Editing a nanobody against the bacterial ribonuclease P protein

The surface this nanobody covers is a patchwork of helix, strand and loop, where isoleucines, valines, a proline and a phenylalanine lie among positively charged lysines and arginines. It belongs to the protein component of bacterial ribonuclease P.

Target sequence: MLAKYYKLNIAEFIKKRPSFVKKGPFFAVKIAANGLSYSRFGVVVGKKVNKRATERNKIKRIFYEAIRVRNLQNIAGNDVLIIVYPEINQFAREEVIKAVKGYEFV

Starting nanobody: QVQLQESGGGLVQPGGSLRLSCAASGFTFSDYSMSWVRQAPGEGREWVSDISGNGRYTYYADSVKGRFTIARDNVKNTLYLLMDSLKSDDTAVYYCARLSYNEDDGDLSYYWGQGTQVTVSS

Every structure and binding change described here comes from a computational model, and none has been measured. Residues are numbered sequentially along each chain, without an antibody numbering scheme, and belong to the binder unless marked as the target's.

At the start, Tyr32 and Ser33 in the first binding loop, CDR1, meet target Lys15. In CDR2, Asp50, Ser52 and Tyr59 gather around target Pro18, while framework Trp47 lies against target Phe20 and Val21. CDR3 sets Leu99, Tyr101 and Leu108 around target Ile14, and reaches target Lys47 with Asp105 and Asp107. Each mutant is built on the running best, initially this design, and compared with it.

Does Leu99→Asp with Asp107→Thr strengthen, weaken or preserve binding?

Prediction: It weakens binding greatly. In the starting design, Leu99 rests against target Ile14 and Lys30, and Asp107 hydrogen-bonds to the backbone of target Lys47. The mutant has no reliable modelled placement. A charge beside an isoleucine may be costly, but the two edits cannot be separated here.

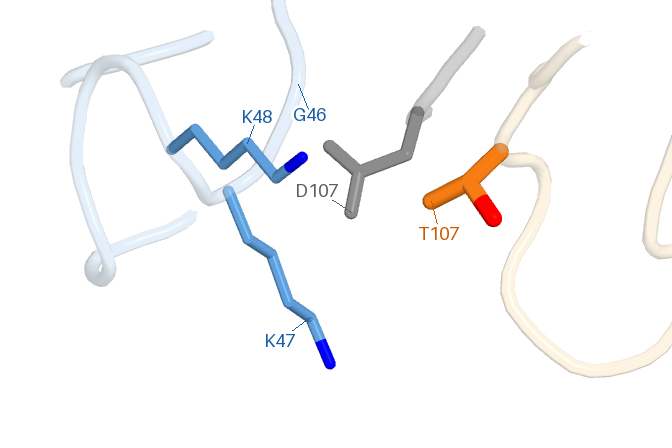
Asp107→Thr is overlaid on the earlier pose near target Gly46, Lys47 and Lys48, with the old side chain gray, the new one orange and target residues blue. Dashes in these pictures mark polar contacts in a single prediction; the text goes by what most predictions agree on, which may be fewer bonds.

Compared with the running best, does Asp105→Gly improve binding?

Prediction: Yes, binding improves. Asp105 in CDR3 leans on target Lys47, whereas glycine only grazes target Lys47 and Arg56. The contacts do not explain the gain, though glycine's flexibility may let the loop settle more comfortably. This mutant becomes the running best.

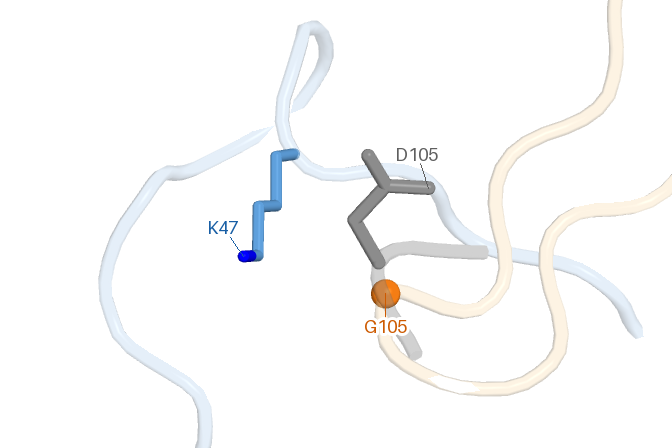
Asp105→Gly is shown beside target Lys47.

Is binding preserved with Asp50→Met and Leu99→Met?

Prediction: No, it is sharply reduced. Asp50 touches target Pro18, hydrogen-bonds to the backbone of target Ser19 and forms a salt bridge with target Lys30. Methionine keeps position 99 hydrophobic but cannot replace that charge pairing at 50, which may be why no convincing complex emerges.

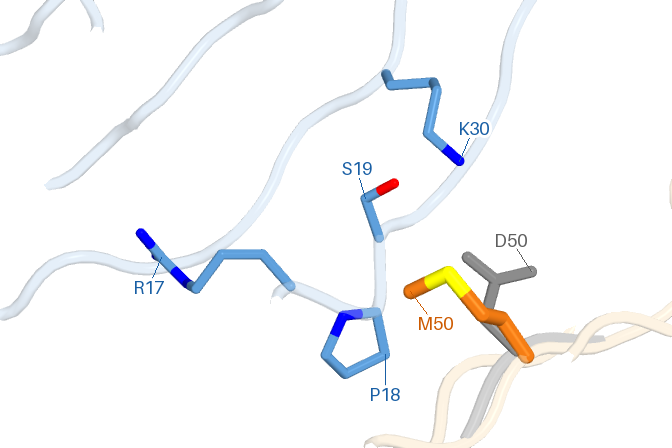
Asp50→Met is overlaid on the earlier pose near target Pro18, Ser19 and Lys30.

Is the nanobody a worse binder after Asp31→Lys and Ser52→Ile?

Prediction: Yes, far worse, with no dependable placement. Asp31 only brushes target Lys15 and Lys16, while Ser52 sits against target Pro18. A new lysine could repel its positive neighbours, and isoleucine could crowd the proline.

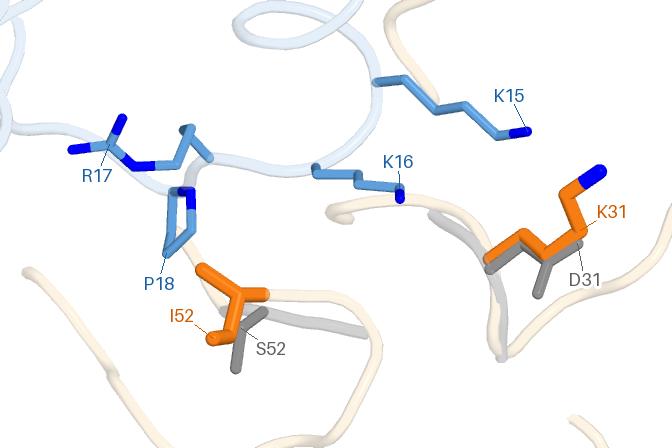
Ser52→Ile and Asp31→Lys are overlaid on the earlier pose near target Lys15, Lys16 and Pro18.

Is the combination of Tyr32→Ser, Ser33→Trp and Tyr59→Ile helpful, harmful or neutral?

Prediction: Very harmful. Tyr32 lies against target Lys15, and Ser33 hydrogen-bonds to that residue's backbone. Tyr59 covers target Pro18 through Phe20 and bonds to the backbone of target Ala33. The new contacts are uncertain, but removing both tyrosine rings and forcing tryptophan into a serine's space could each spoil the fit.

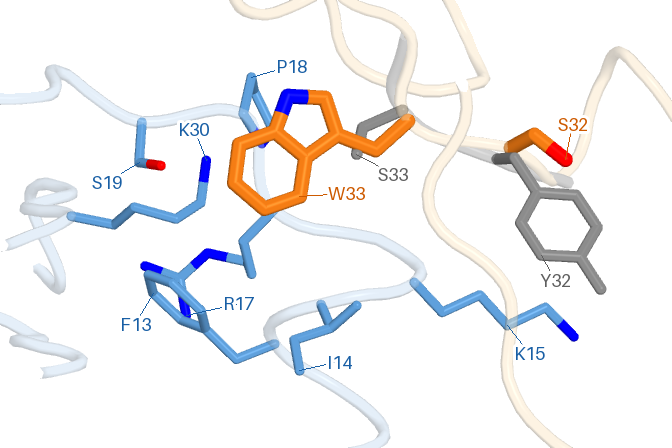
Ser33→Trp and Tyr32→Ser are overlaid on the earlier pose near target Ile14, Lys15 and Pro18.

How do Tyr32→Glu, Asp50→Phe and Asp107→Gln look for binding?

Prediction: Poor, as binding deteriorates steeply. The edits remove the ring against target Lys15 and the charge paired with target Lys30, and alter the hydrogen-bond partner of target Lys47. Without a trustworthy structure, no single loss can take the blame.

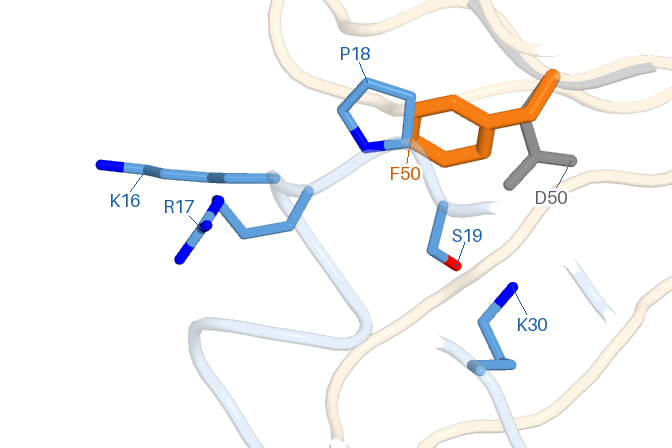
Asp50→Phe is overlaid on the earlier pose near target Pro18, Ser19 and Lys30.

Do Asp50→Ile, Ser52→Phe and Tyr59→Asn strengthen, weaken or preserve binding?

Prediction: They weaken it severely. All three original CDR2 residues nestle against target Pro18, and the mutant cannot be placed with confidence. Losing a charge, adding bulk and shortening the side chain at 59 probably upsets both the shape and the polar bonding of this patch.

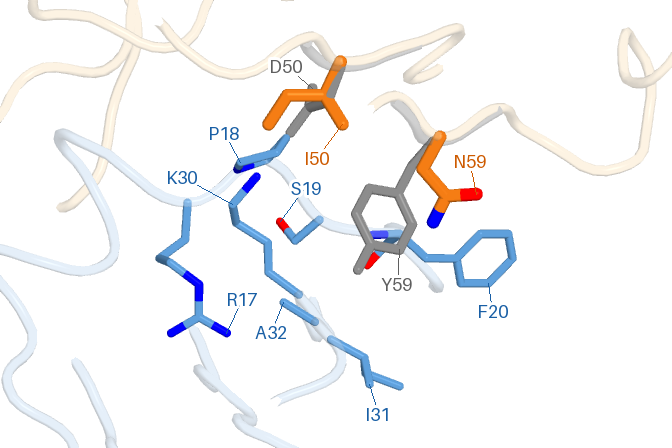
Tyr59→Asn and Asp50→Ile are overlaid on the earlier pose near target Pro18, Phe20 and Lys30.

Does the version with Asp31→Arg, Ser33→Asp and Tyr59→Arg bind better than the running best?

Prediction: No, binding declines heavily, and the new geometry is unresolved. Ser33 hydrogen-bonds to the backbone of target Lys15, where aspartate may be too large or unable to donate a hydrogen. The arginines also bring positive charge toward an already positive surface, one displacing the ring on target Pro18.

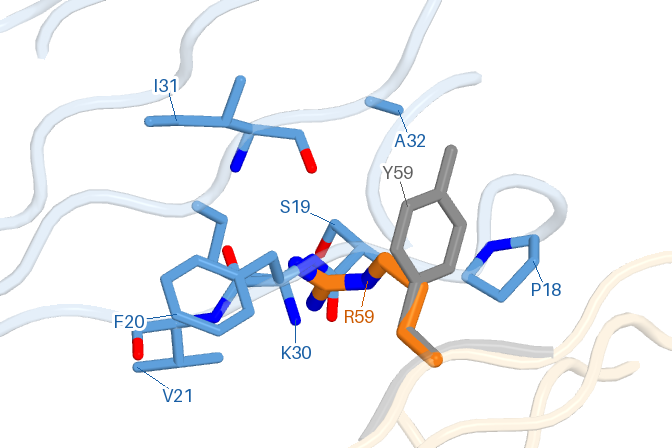
Tyr59→Arg is overlaid on the earlier pose near target Pro18, Ser19 and Phe20.

Is binding preserved in the mutant carrying Asp50→Thr and Ser52→Arg?

Prediction: No, it is greatly reduced. Threonine can hydrogen-bond but cannot keep the salt bridge to target Lys30, and arginine puts a long, positive side chain where serine meets target Pro18. Either could account for the lack of a settled pose.

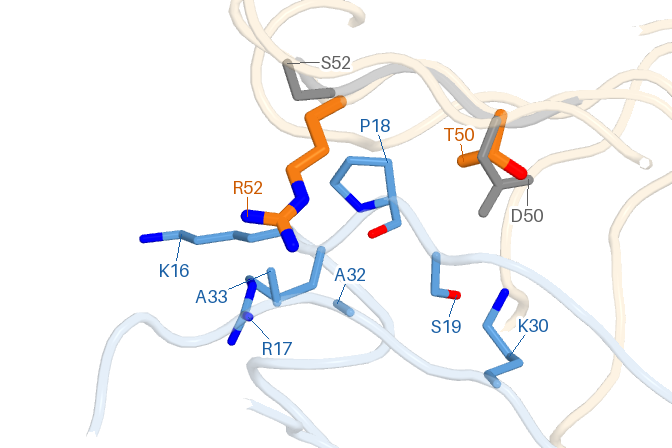
Ser52→Arg and Asp50→Thr are overlaid on the earlier pose near target Arg17, Pro18 and Lys30.

Is binding worse after Ser33→Val, Asp50→Phe and Asp107→Trp?

Prediction: Yes, much worse. The original residues hydrogen-bond to the target backbone at Lys15, Ser19 and Lys47, respectively. Larger, greasier side chains plausibly suit such close polar approaches badly, although there is no reliable structure to show it.

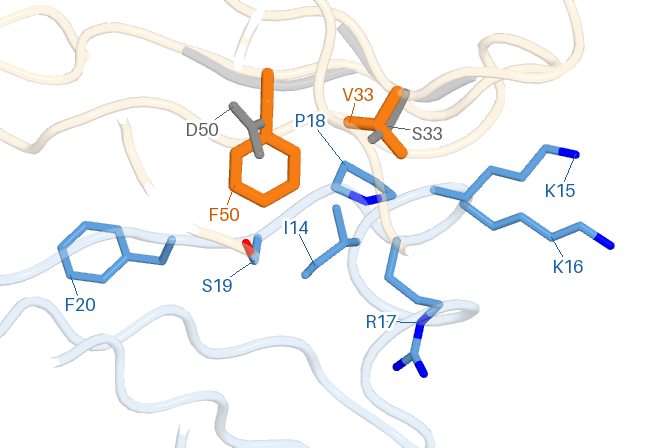
Ser33→Val and Asp50→Phe are overlaid on the earlier pose near target Lys15, Pro18 and Ser19.

Does pairing Gly106→Asp with Leu108→Ile help, hurt or make no difference?

Prediction: It helps. Gly106 in CDR3 only skims the target from Val44 to Gly46. Aspartate rests on target Val44, hydrogen-bonds to the backbone of target Val45 and forms a salt bridge with target Lys60, while its own backbone bonds to that of target Gly46. Ile108 keeps leucine's contacts with target Ile14, Val44 and Ile83.

Elsewhere, Ser33 picks up target Lys16 and Glu103 leaves target Ala11. The new bonds are a tempting explanation, but isoleucine's different shape could also matter. Both edits join Gly105 in the running best.

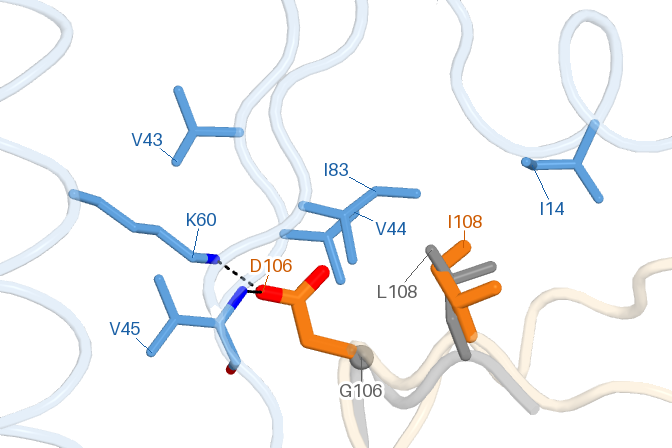
Leu108→Ile and Gly106→Asp are shown with target Ile14, Val44, Val45, Lys60 and Ile83.

How does Asp31→Tyr with Tyr101→Ile look for binding?

Prediction: Poor, with a large loss and no clear placement. Tyr101 spreads across target Ile10, Ala11 and Ile14, a helical face that the smaller isoleucine may cover less well. Asp31 hardly engages target Lys15 and Lys16, but a bulky ring there could contribute too.

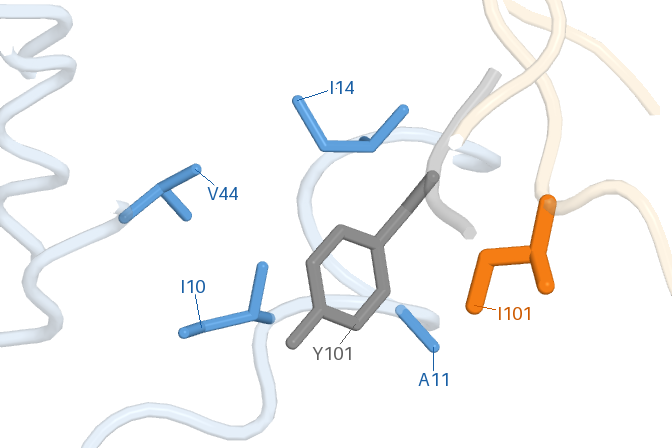
Tyr101→Ile is overlaid on the earlier pose near target Ile10, Ala11, Ile14 and Val44.

Does Tyr59→His strengthen, weaken or preserve binding?

Prediction: It weakens binding drastically. Tyr59 lies along target Pro18, Ser19 and Phe20 and hydrogen-bonds to the backbone of target Ala33, and this edit alone leaves the pose uncertain. Histidine is aromatic too, but shorter and more polar, which suggests that the site needs tyrosine's reach and broad face. That fits the earlier mutants with isoleucine, asparagine or arginine here.

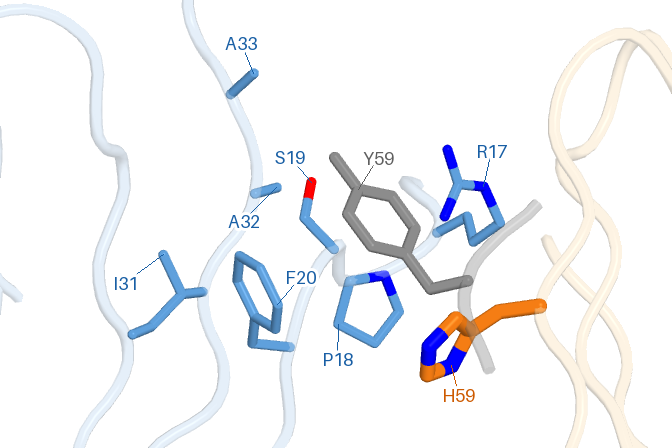
Tyr59→His is shown with target Pro18, Ser19, Phe20 and Ala33.

Against the running best, do Ser33→Ala, Leu99→Met and Ile108→Val improve binding?

Prediction: Yes, binding improves. Ala33 gives up serine's side-chain hydrogen bond to target Lys15 but keeps the backbone one, along with its contacts on target Lys16 and Pro18. Met99 meets target Ile14 and Lys30 just as leucine does. Val108 stays on target Val44 and Ile83 but lets go of Ile14.

Farther away, framework Arg45 gains a backbone hydrogen bond with target Lys23, Trp47 reaches target Ser19, and Tyr59 reaches target Ala32. The nanobody may be seating itself a little differently, though no one edit can claim the credit. All three are carried forward. Since methionine is tolerated at 99 here, Asp50→Met looks the likelier cause of that earlier pair's predicted loss.

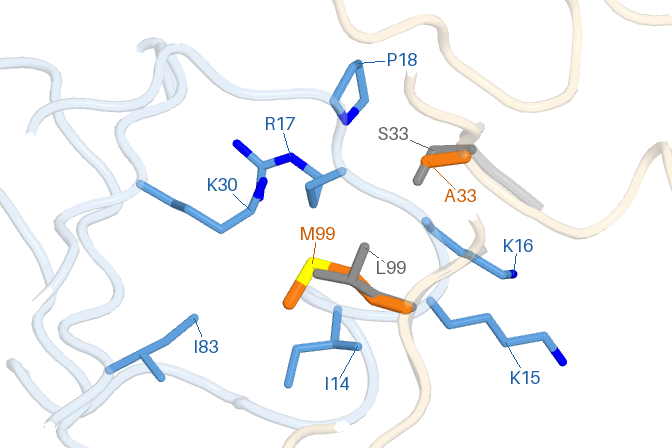
Ser33→Ala and Leu99→Met are shown with target Ile14, Lys15, Pro18 and Lys30.

Is binding preserved with Tyr57→Phe and Asp106→Gly?

Prediction: Yes, essentially preserved. Either ring at CDR2 position 57 just brushes target Pro18. Glycine at 106 surrenders the salt bridge to target Lys60 and the hydrogen bond to target Val45, while Asp107 gains contact with target Gly46. Those bonds may therefore be worth less than they appear, or their loss may be offset. The running best keeps Tyr57 and Asp106.

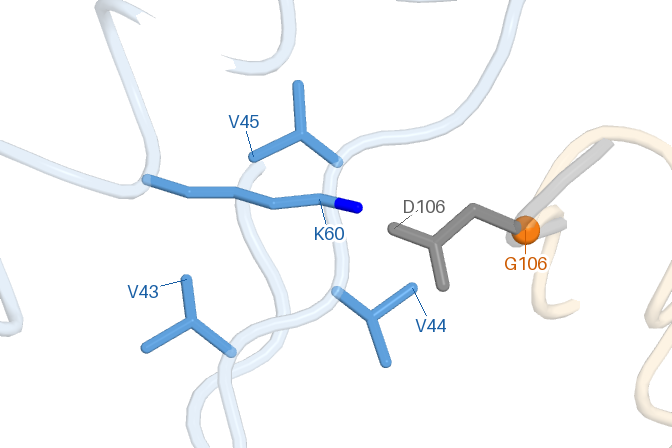
Asp106→Gly is shown with target Val44, Val45 and Lys60.

Is the nanobody a worse binder after Asp106→Leu?

Prediction: Yes, far worse, with no credible bound arrangement. Lost bonds to target Val45 and Lys60 are unlikely to be the whole reason, because glycine lacks them too. More probably, a bulky nonpolar side chain fits badly against this exposed backbone and charged lysine.

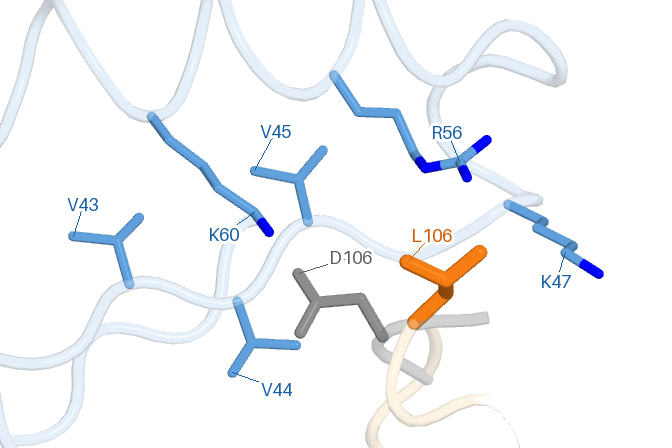
Asp106→Leu is shown with target Val45, Lys47, Arg56 and Lys60.

Is Met99→Glu helpful, harmful or neutral?

Prediction: Severely harmful. Met99 lies against target Ile14 and Lys30, while the glutamate mutant finds no secure position. A nearby lysine might seem to invite an acid, but this site appears to need hydrophobic packing, and burying a charge is costly. The earlier mutant with aspartate here agrees.

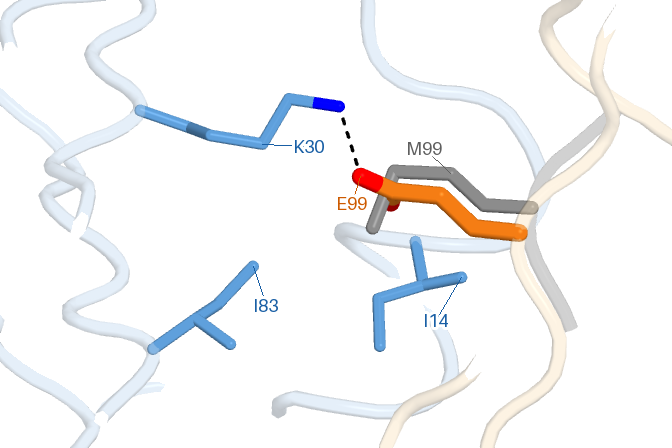
Met99→Glu is shown with target Ile14, Lys30 and Ile83.

How do Asp31→Glu, Ile51→Phe and Met99→Ile look for binding?

Prediction: Poor, as binding falls a long way and the pose becomes unreliable. Asp31 scarcely meets target Lys15 and Lys16, and Ile51 only grazes target Pro18, so their contacts explain little. Phenylalanine might distort CDR2, or isoleucine, which branches closer to the backbone than leucine does, might sit awkwardly against target Ile14.

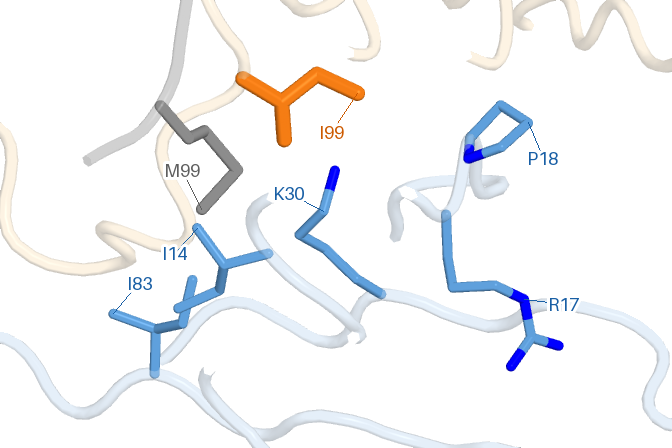
Met99→Ile is overlaid on the earlier pose near target Ile14, Lys30 and Ile83.

The best design overall carries Ser33→Ala, Leu99→Met, Asp105→Gly, Gly106→Asp and Leu108→Val. It is predicted to bind far better than the starting nanobody, and its interface is modelled with confidence.

Final sequence: QVQLQESGGGLVQPGGSLRLSCAASGFTFSDYAMSWVRQAPGEGREWVSDISGNGRYTYYADSVKGRFTIARDNVKNTLYLLMDSLKSDDTAVYYCARMSYNEDGDDVSYYWGQGTQVTVSS

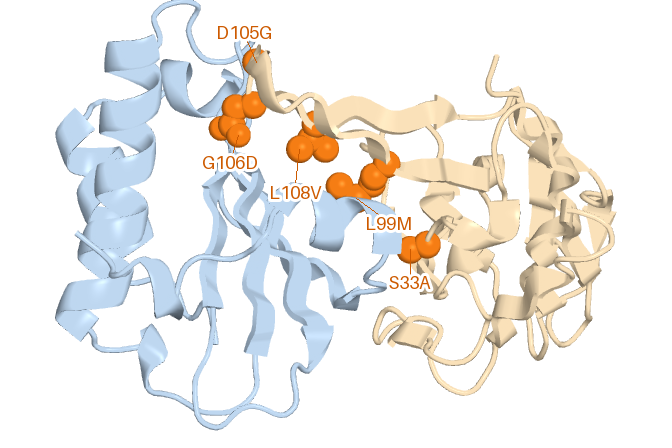
The whole final complex shows the target in pale blue and the binder in pale orange, with side chains that differ from the start as orange spheres.

So what does this target want from a binder? Around target Pro18 and the neighbouring strands, the predictions favor keeping CDR2's contacts: Tyr59 for its ring and reach, Asp50 to pair with target Lys30, and a small Ser52. The evidence is clearest for Tyr59, since the other two change only alongside other edits. Nearby, the favored designs keep Tyr32 on target Lys15 and a small alanine or serine at 33. Framework Arg45 and Trp47 also make contact, but remain untested.

In CDR3, the predictions favor hydrophobic cover for target Ile14, Val44 and Ile83, with methionine or leucine at 99, tyrosine at 101 and an aliphatic residue such as valine at 108. They also favor glycine at 105 and aspartate or glycine at 106, with Asp107 retained against the backbone of target Lys47.

They argue against an acid at 99, leucine at 106 and histidine at 59, and more tentatively against bulk at 33 or 52 and any replacement of Asp50. Although this surface is rich in positive charge, the favored designs place their acids where there is backbone to hydrogen-bond with and keep the hydrophobic contacts hydrophobic.